The target was the cell division protein ZapA from Halodesulfovibrio.

Target sequence: MRSFNLKILGTEVSFKSEADHDTVERAKVLVEDRYNALYSPGMPISKEKLLTFLLLGLADDYLQTADKLHALEERLERLTTKVESCADNNAAPQE

Starting binder sequence: NRRRRAAEEVVRAHRRHMWWFGLFMQDVRNDEETGDSPEEKKEKIRIIAARARQVARADLREVRALGVAEAIREAERIFRQFERLVEALLN

Here is the predicted structure of the unmutated complex.
Amino acid sequence: MRSFNLKILGTEVSFKSEADHDTVERAKVLVEDRYNALYSPGMPISKEKLLTFLLLGLADDYLQTADKLHALEERLERLTTKVESCADNNAAPQE
Amino acid sequence: NRRRRAAEEVVRAHRRHMWWFGLFMQDVRNDEETGDSPEEKKEKIRIIAARARQVARADLREVRALGVAEAIREAERIFRQFERLVEALLN
């Protein structure tokens, strides 16, 4: 059991978890990098709306990444099927 | 190839940035709760657009450094679409 005390975008959270410290820290860095790339002091938008649109953007990125993973899995399946077909067919080309 | 994958990641981030700033500007335009005048809304949109351009220039510099022509063209297309939205919202 690990203790976490984090400050994420100005919000402090404290909890205990079995989660790896590095994984939690990398998630924090990702969120803060995305926010800081877009925000600057004086922008005329509430923090609540900034966070809402940040969440929407992260969700979109997750879905696109999930689609790419699915496509890679399909490619691996096709390659595996081709290898199995070649192993089942031992006729040598004559040319 | 590593360079092509890196360029695709930059384009994806750039598209996300331009989409995000587009939503911000439209949210300002459509707001009926703050009582902003049309000119106050336009000033807010100009502030958001100025930040968006800073981010877009950094995105474009990064993708150009990678040298993948298709990615550069896509990033430039996305930025042109963003500028058209700014013009529509300010006119």

All structures and all judgments of binding below came from computation, not measurement.

Round 1 replaced F with M at position 24, in the binder's first helix, where the phenylalanine had rested against target residues M43, I45, L50 and F53. The result was a large predicted gain, and this variant became the template, the design on which further replacements were made. M24 kept I45, L50 and F53 and exchanged M43 for the target's L38, while binder R16 added a salt bridge to target D60. A flexible side chain probably fitted this hydrophobic patch better than a rigid ring.

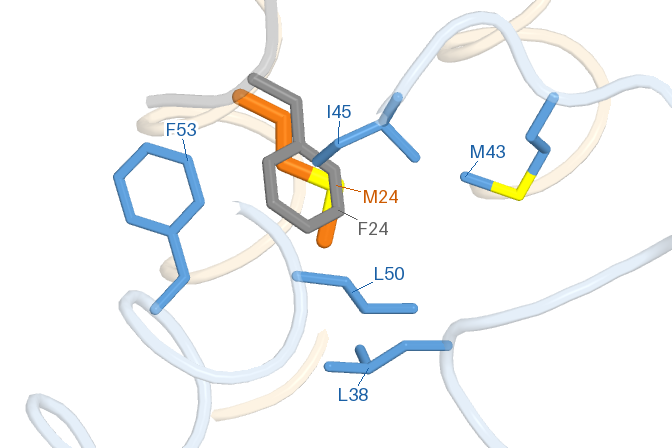
F to M at position 24, with the old side chain in gray, the new one in orange, and target L38, M43, I45, L50 and F53 in blue. Dashes in these pictures mark polar contacts in a single prediction; the description keeps to bonds found in a majority of the models.

In round 2, the replacement was R to E at position 16. This first-helix arginine had lain against target G57 and formed salt bridges with D60 and D61. A large loss was predicted. E16 paired with the target's R34 instead, and binder W20 and M24 each lost some contact. The likely cost was placing a negative charge near the target's aspartates.

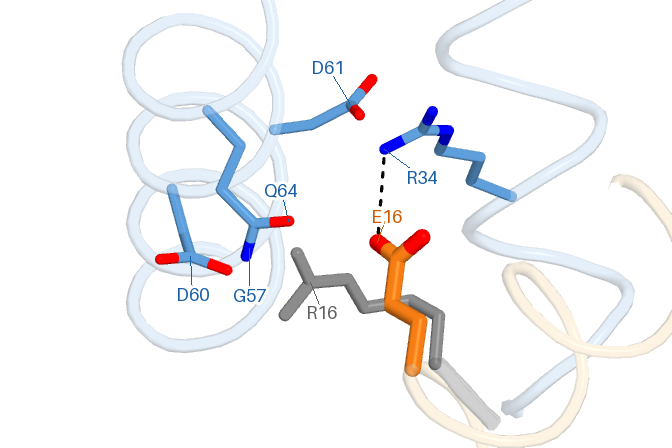
R to E at position 16, beside target R34, G57, D60 and D61.

Round 3 changed W to Y at position 20, in the first helix. The tryptophan had touched target R34, L38, F53, L54 and G57 and donated a hydrogen bond to the F53 backbone. The replacement gave a predicted gain and joined M24 in the template. Y20 retained the nonpolar contacts but gave up R34 and the hydrogen bond, suggesting that the bond was dispensable and that a smaller ring sat more easily against the target helix.

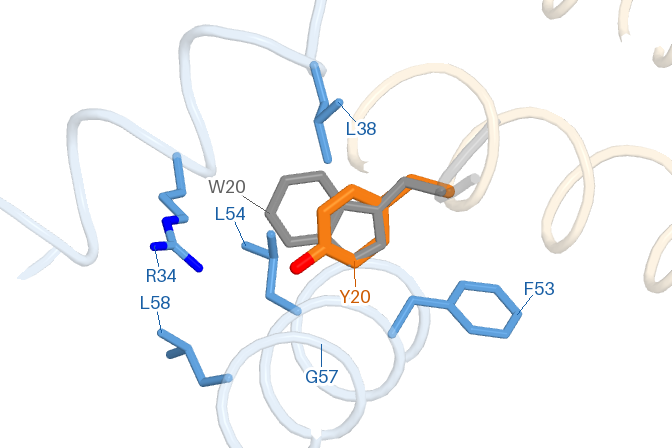
W to Y at position 20, among target R34, L38, F53, L54 and G57.

Round 4 moved to the second helix with V to Y at position 55, where the valine had only grazed target A37. The prediction was a large loss, and the template kept its valine. Y55 pressed against A37 and hydrogen-bonded to its backbone, but binder R51 lost its bonds to the backbone of target A37 and L38. The bulky ring may have displaced a more valuable neighbor.

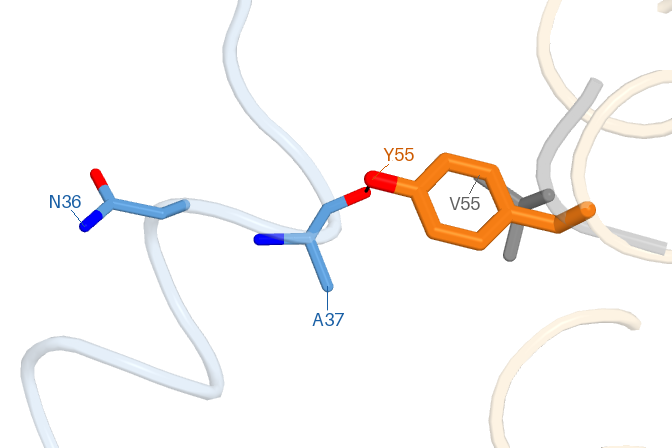
V to Y at position 55, next to target N36 and A37.

Round 5 tested R to A at position 16. In the current template, the arginine formed a salt bridge with target D61 while lying against the similarly charged R34. Predicted binding was essentially unchanged, and the alanine was not adopted. A16 made no lasting contact with the target. The arginine's attraction and repulsion may have roughly cancelled, which would mean that the loss in round 2 came more from adding glutamate than from removing arginine.

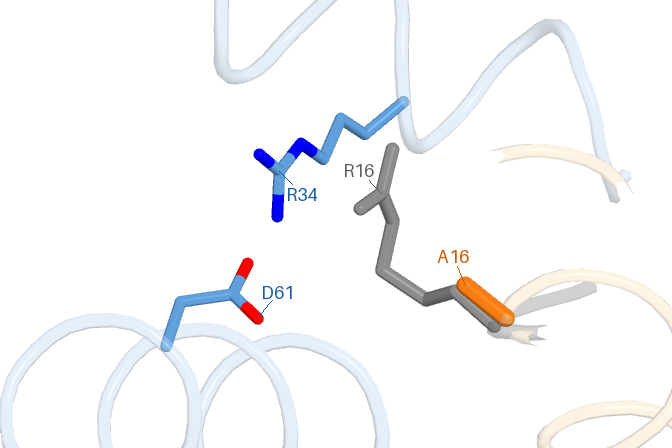
R to A at position 16, with target R34 and D61.

Round 6 combined two first-helix replacements, H to E at position 17 and D to A at position 27. The histidine had brushed target A37 and L38, and the aspartate had contacted F53 and formed a salt bridge with K49. Together they produced a large predicted loss. E17 settled against L38, while A27 retained only F53. Either the missing salt bridge or an acid beside a hydrophobic leucine could have been responsible, and the effects could not be separated.

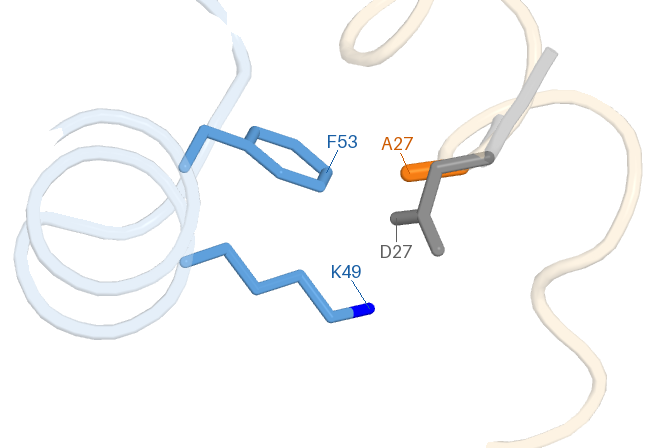
D to A at position 27, facing target K49 and F53.

Round 7 changed R to T at position 51, in the second helix. The arginine had hydrogen-bonded to the backbone of target N36, A37 and L38 and lain along S40 and M43. The variant showed a large predicted loss. T51 still touched S40 and M43, but the backbone bonds were gone. Carbonyl groups at the end of a helix are good partners for a positively charged donor, and threonine was probably too short to reach them.

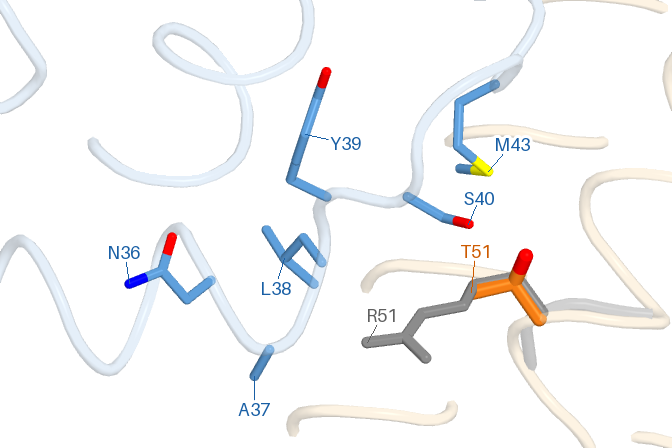
R to T at position 51, near target N36, A37, L38, S40 and M43.

Round 8 paired D to Q at position 27 with I to F at position 47. The aspartate had contacted target K49 and F53, and the isoleucine, in the second helix, had rested on P44 in a target loop. A predicted loss followed. Q27 touched target I45 and K49 without a salt bridge, and F47 spread across G42, M43 and P44. The wider loop contact may have failed to offset the lost charge pair, or the ring may itself have fitted poorly.

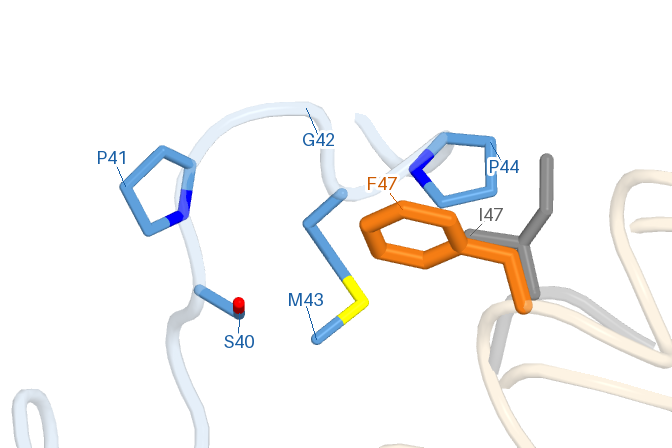
I to F at position 47, against target G42, M43 and P44.

In round 9, the replacement was R to N at position 51, again removing the arginine that bonded to the target backbone from N36 to L38. This gave a predicted loss, though a milder one than with threonine. N51 hydrogen-bonded to target S40 and touched M43. That bond may have offered partial compensation, but asparagine lacked the reach and charge of arginine.

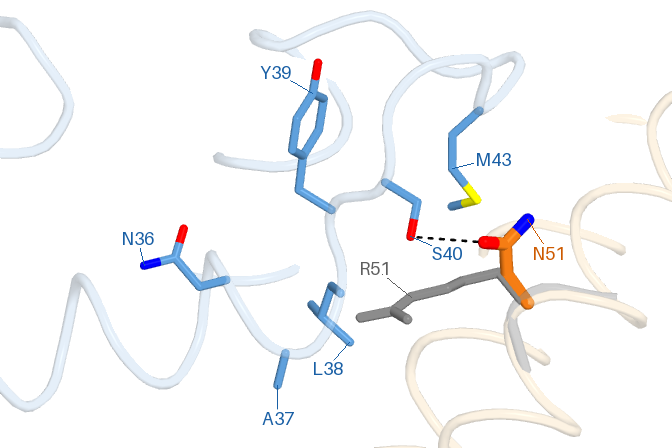
R to N at position 51, with target N36, A37, L38, S40 and M43.

Round 10 introduced R to D at position 16 and L to Q at position 23, both in the first helix. The arginine had contacted target R34 and D61, and the leucine had leaned on F53. The pair registered a predicted loss. D16 sat close to the like charge of D61, Q23 stayed on F53, and binder W19 lost target G57. Repulsion between the acids would agree with round 2, although a more polar partner for F53 may also have contributed.

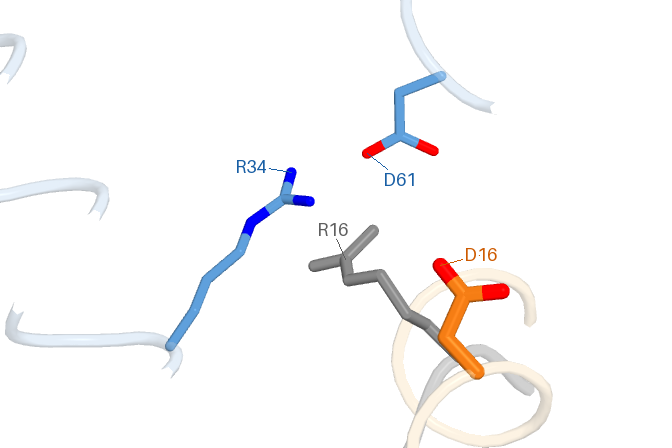
R to D at position 16, near target R34 and D61.

Round 11 changed F to K at position 21, where the first-helix phenylalanine had covered target L38. The predicted loss was large. The variant could not be placed reliably on the target, so its contacts were unknown. A charged lysine was presumably a poor substitute for a nonpolar ring against leucine.

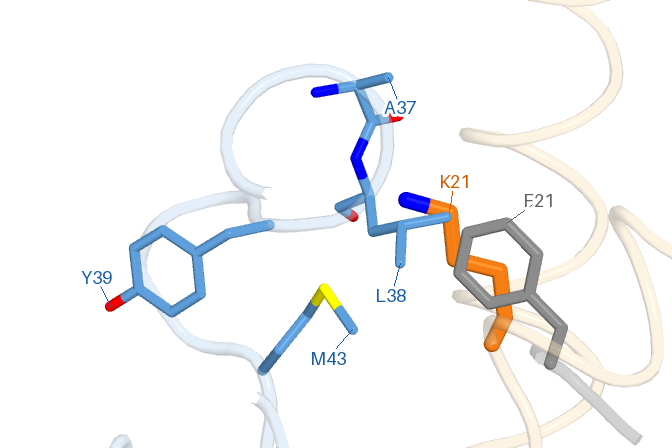
F to K at position 21, overlaid on the template's pose beside target A37, L38, Y39 and M43.

Round 12 examined M to A at position 24, where the template's methionine touched target L38, I45 and F53. It brought a large predicted loss. A24 only skimmed I45 and F53, and binder Y20 lost contact with target L54. Taken with round 1, this suggested that the site needed a side chain long enough to fill it yet able to adapt to its shape.

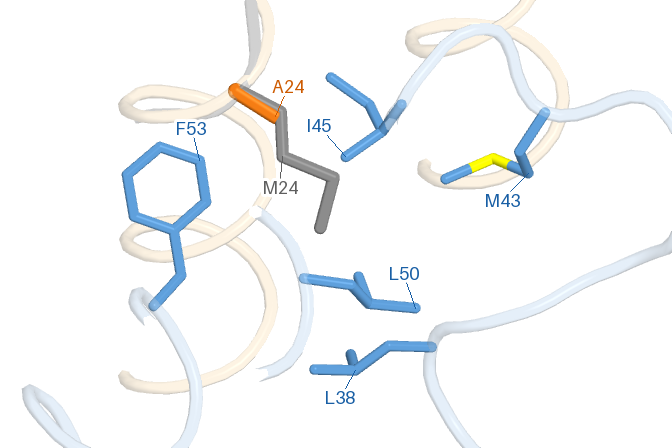
M to A at position 24, surrounded by target L38, M43, I45, L50 and F53.

In round 13, F to P at position 21 replaced the ring that lay on target L38. The outcome was a large predicted loss, and no dependable binding arrangement emerged. Proline removed the aromatic surface and, lacking a backbone amide hydrogen, probably also distorted the helix that carried most of the interface.

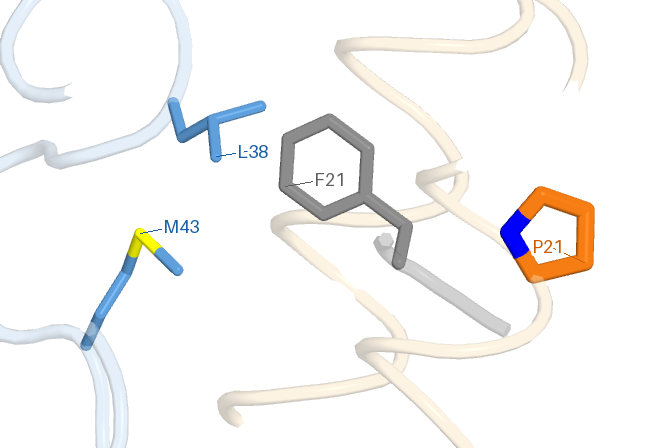
F to P at position 21, overlaid on the template's pose near target L38 and M43.

Round 14 combined L to E at position 23 with R to E at position 51. The leucine had touched target F53, and the arginine had bonded to the backbone of N36, A37 and L38. A large loss was predicted for the pair. E23 remained on F53, while E51 hydrogen-bonded to target S40 and touched M43. Glutamate cannot donate hydrogen bonds to backbone carbonyls, which probably mattered at position 51, and a charge against F53 may have added to the cost.

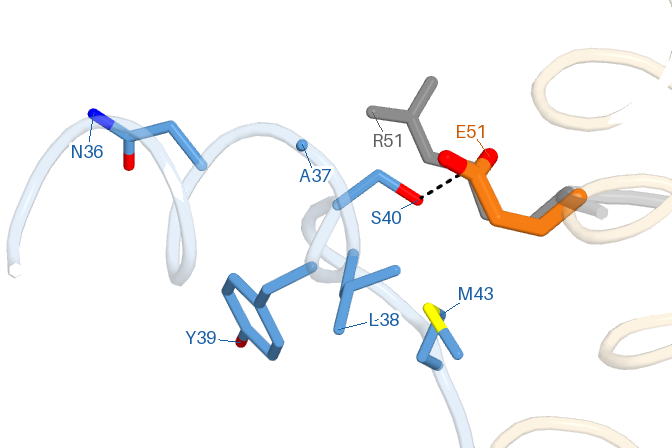
R to E at position 51, beside target N36, A37, L38, S40 and M43.

Round 15 tested F to Y at position 21 together with L to R at position 23, whose original side chains had contacted target L38 and F53, respectively. This variant incurred a large predicted loss. Both contacts persisted, and Y21 added a hydrogen bond to the L38 backbone. Binder Y20 also bonded to the F53 backbone, but it lost target L54 and G57, and binder W19 lost G57 too. The new polar bonds apparently did not make up for looser packing, though neither replacement could be blamed alone.

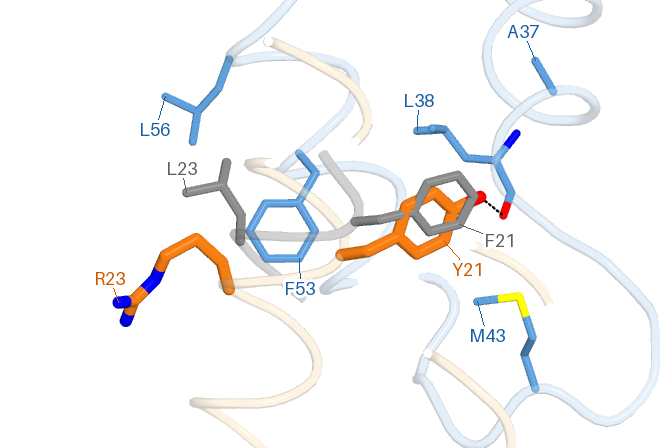
F to Y at position 21 and L to R at position 23, with target A37, L38, M43, F53 and L56.

Round 16 made two first-helix replacements, A to R at position 13 and Y to L at position 20. The alanine had made no consistent target contact, whereas the tyrosine had touched L38, F53, L54 and G57. The combination yielded a predicted gain, and both replacements entered the template. R13 found no stable partner, and L20 kept only L38 and G57. Elsewhere, binder R12 gained a salt bridge to target D61 and a hydrogen bond to T65, binder H17 met target A37, and binder R51 lost its bond to target L38. The smaller leucine may have let the helix settle differently, while R13 may have favored the acidic target surface from a distance, but neither was tested alone.

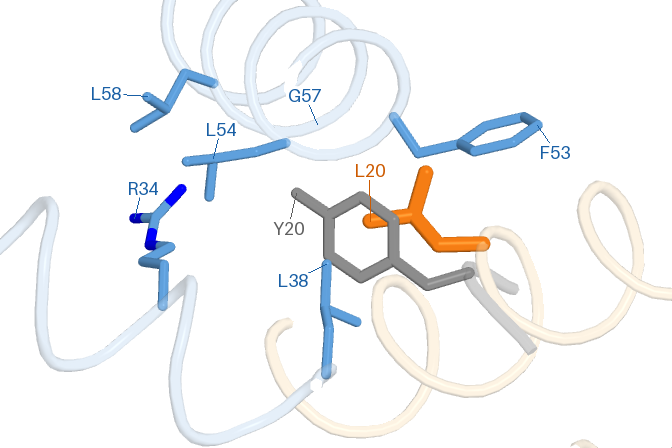
Y to L at position 20, among target L38, F53, L54 and G57.

Round 17 paired L to E at position 20 with D to A at position 27. The leucine had sat against target L38 and G57, and the aspartate had touched F53 and formed the salt bridge with K49. Relative to the new template, the result was a predicted loss. E20 retained only L38, and A27 only F53. An acid in a nonpolar site and the missing charge pair were both plausible causes.

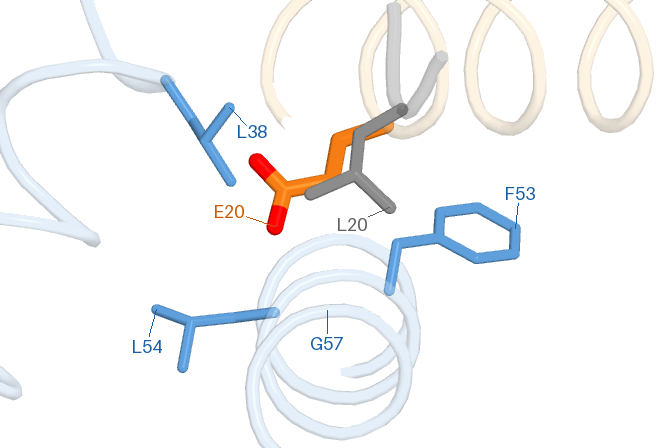
L to E at position 20, facing target L38, F53, L54 and G57.

Round 18 changed V to M at position 55, where the valine made only glancing contact with target A37. Neither a clear gain nor a clear loss was predicted, so the template was retained. M55 lay more fully against A37 and, unlike tyrosine, left the bonds of binder R51 intact. Extra contact here seemed to be worth little in itself.

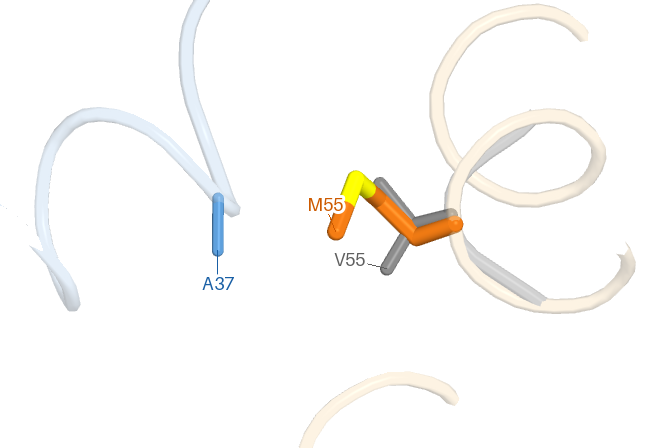
V to M at position 55, next to target A37.

The best design overall was the template from round 16, which showed a large predicted gain over the start and a confidently modelled interface. It carried A to R at position 13, W to L at position 20 (by way of Y) and F to M at position 24.

Final binder sequence: NRRRRAAEEVVRRHRRHMWLFGLMMQDVRNDEETGDSPEEKKEKIRIIAARARQVARADLREVRALGVAEAIREAERIFRQFERLVEALLN

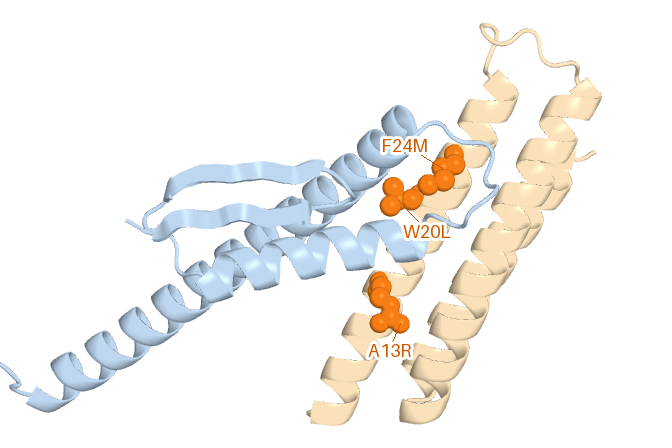
The final complex, with ZapA in pale blue, the binder in pale orange and the side chains that differ from the start as orange spheres.

Against this target, the predictions favored a nonpolar helical face laid across ZapA residues L38, I45, F53 and G57. On the binder, that meant flexible methionine at position 24 rather than phenylalanine or alanine, an uncharged side chain smaller than tryptophan at position 20, and phenylalanine at position 21. They also favored arginine at position 51, long enough to bond to the target backbone at N36 and A37. Leucine at position 23 and aspartate at position 27, the partner of target K49, appeared worth keeping, although they were changed only alongside other residues. Binder R12 near target D61 and T65, W19 on target L56, and K44, I47 and I48 around target P44 extended the interface, but their individual value was not tested.

The predictions disfavored acids at binder position 16 near target D60 and D61, lysine or proline at position 21, shorter side chains at position 51 and a bulky ring at position 55. More generally, they favored preserving close hydrophobic packing and the backbone bonds of R51 over adding polar contacts at their expense.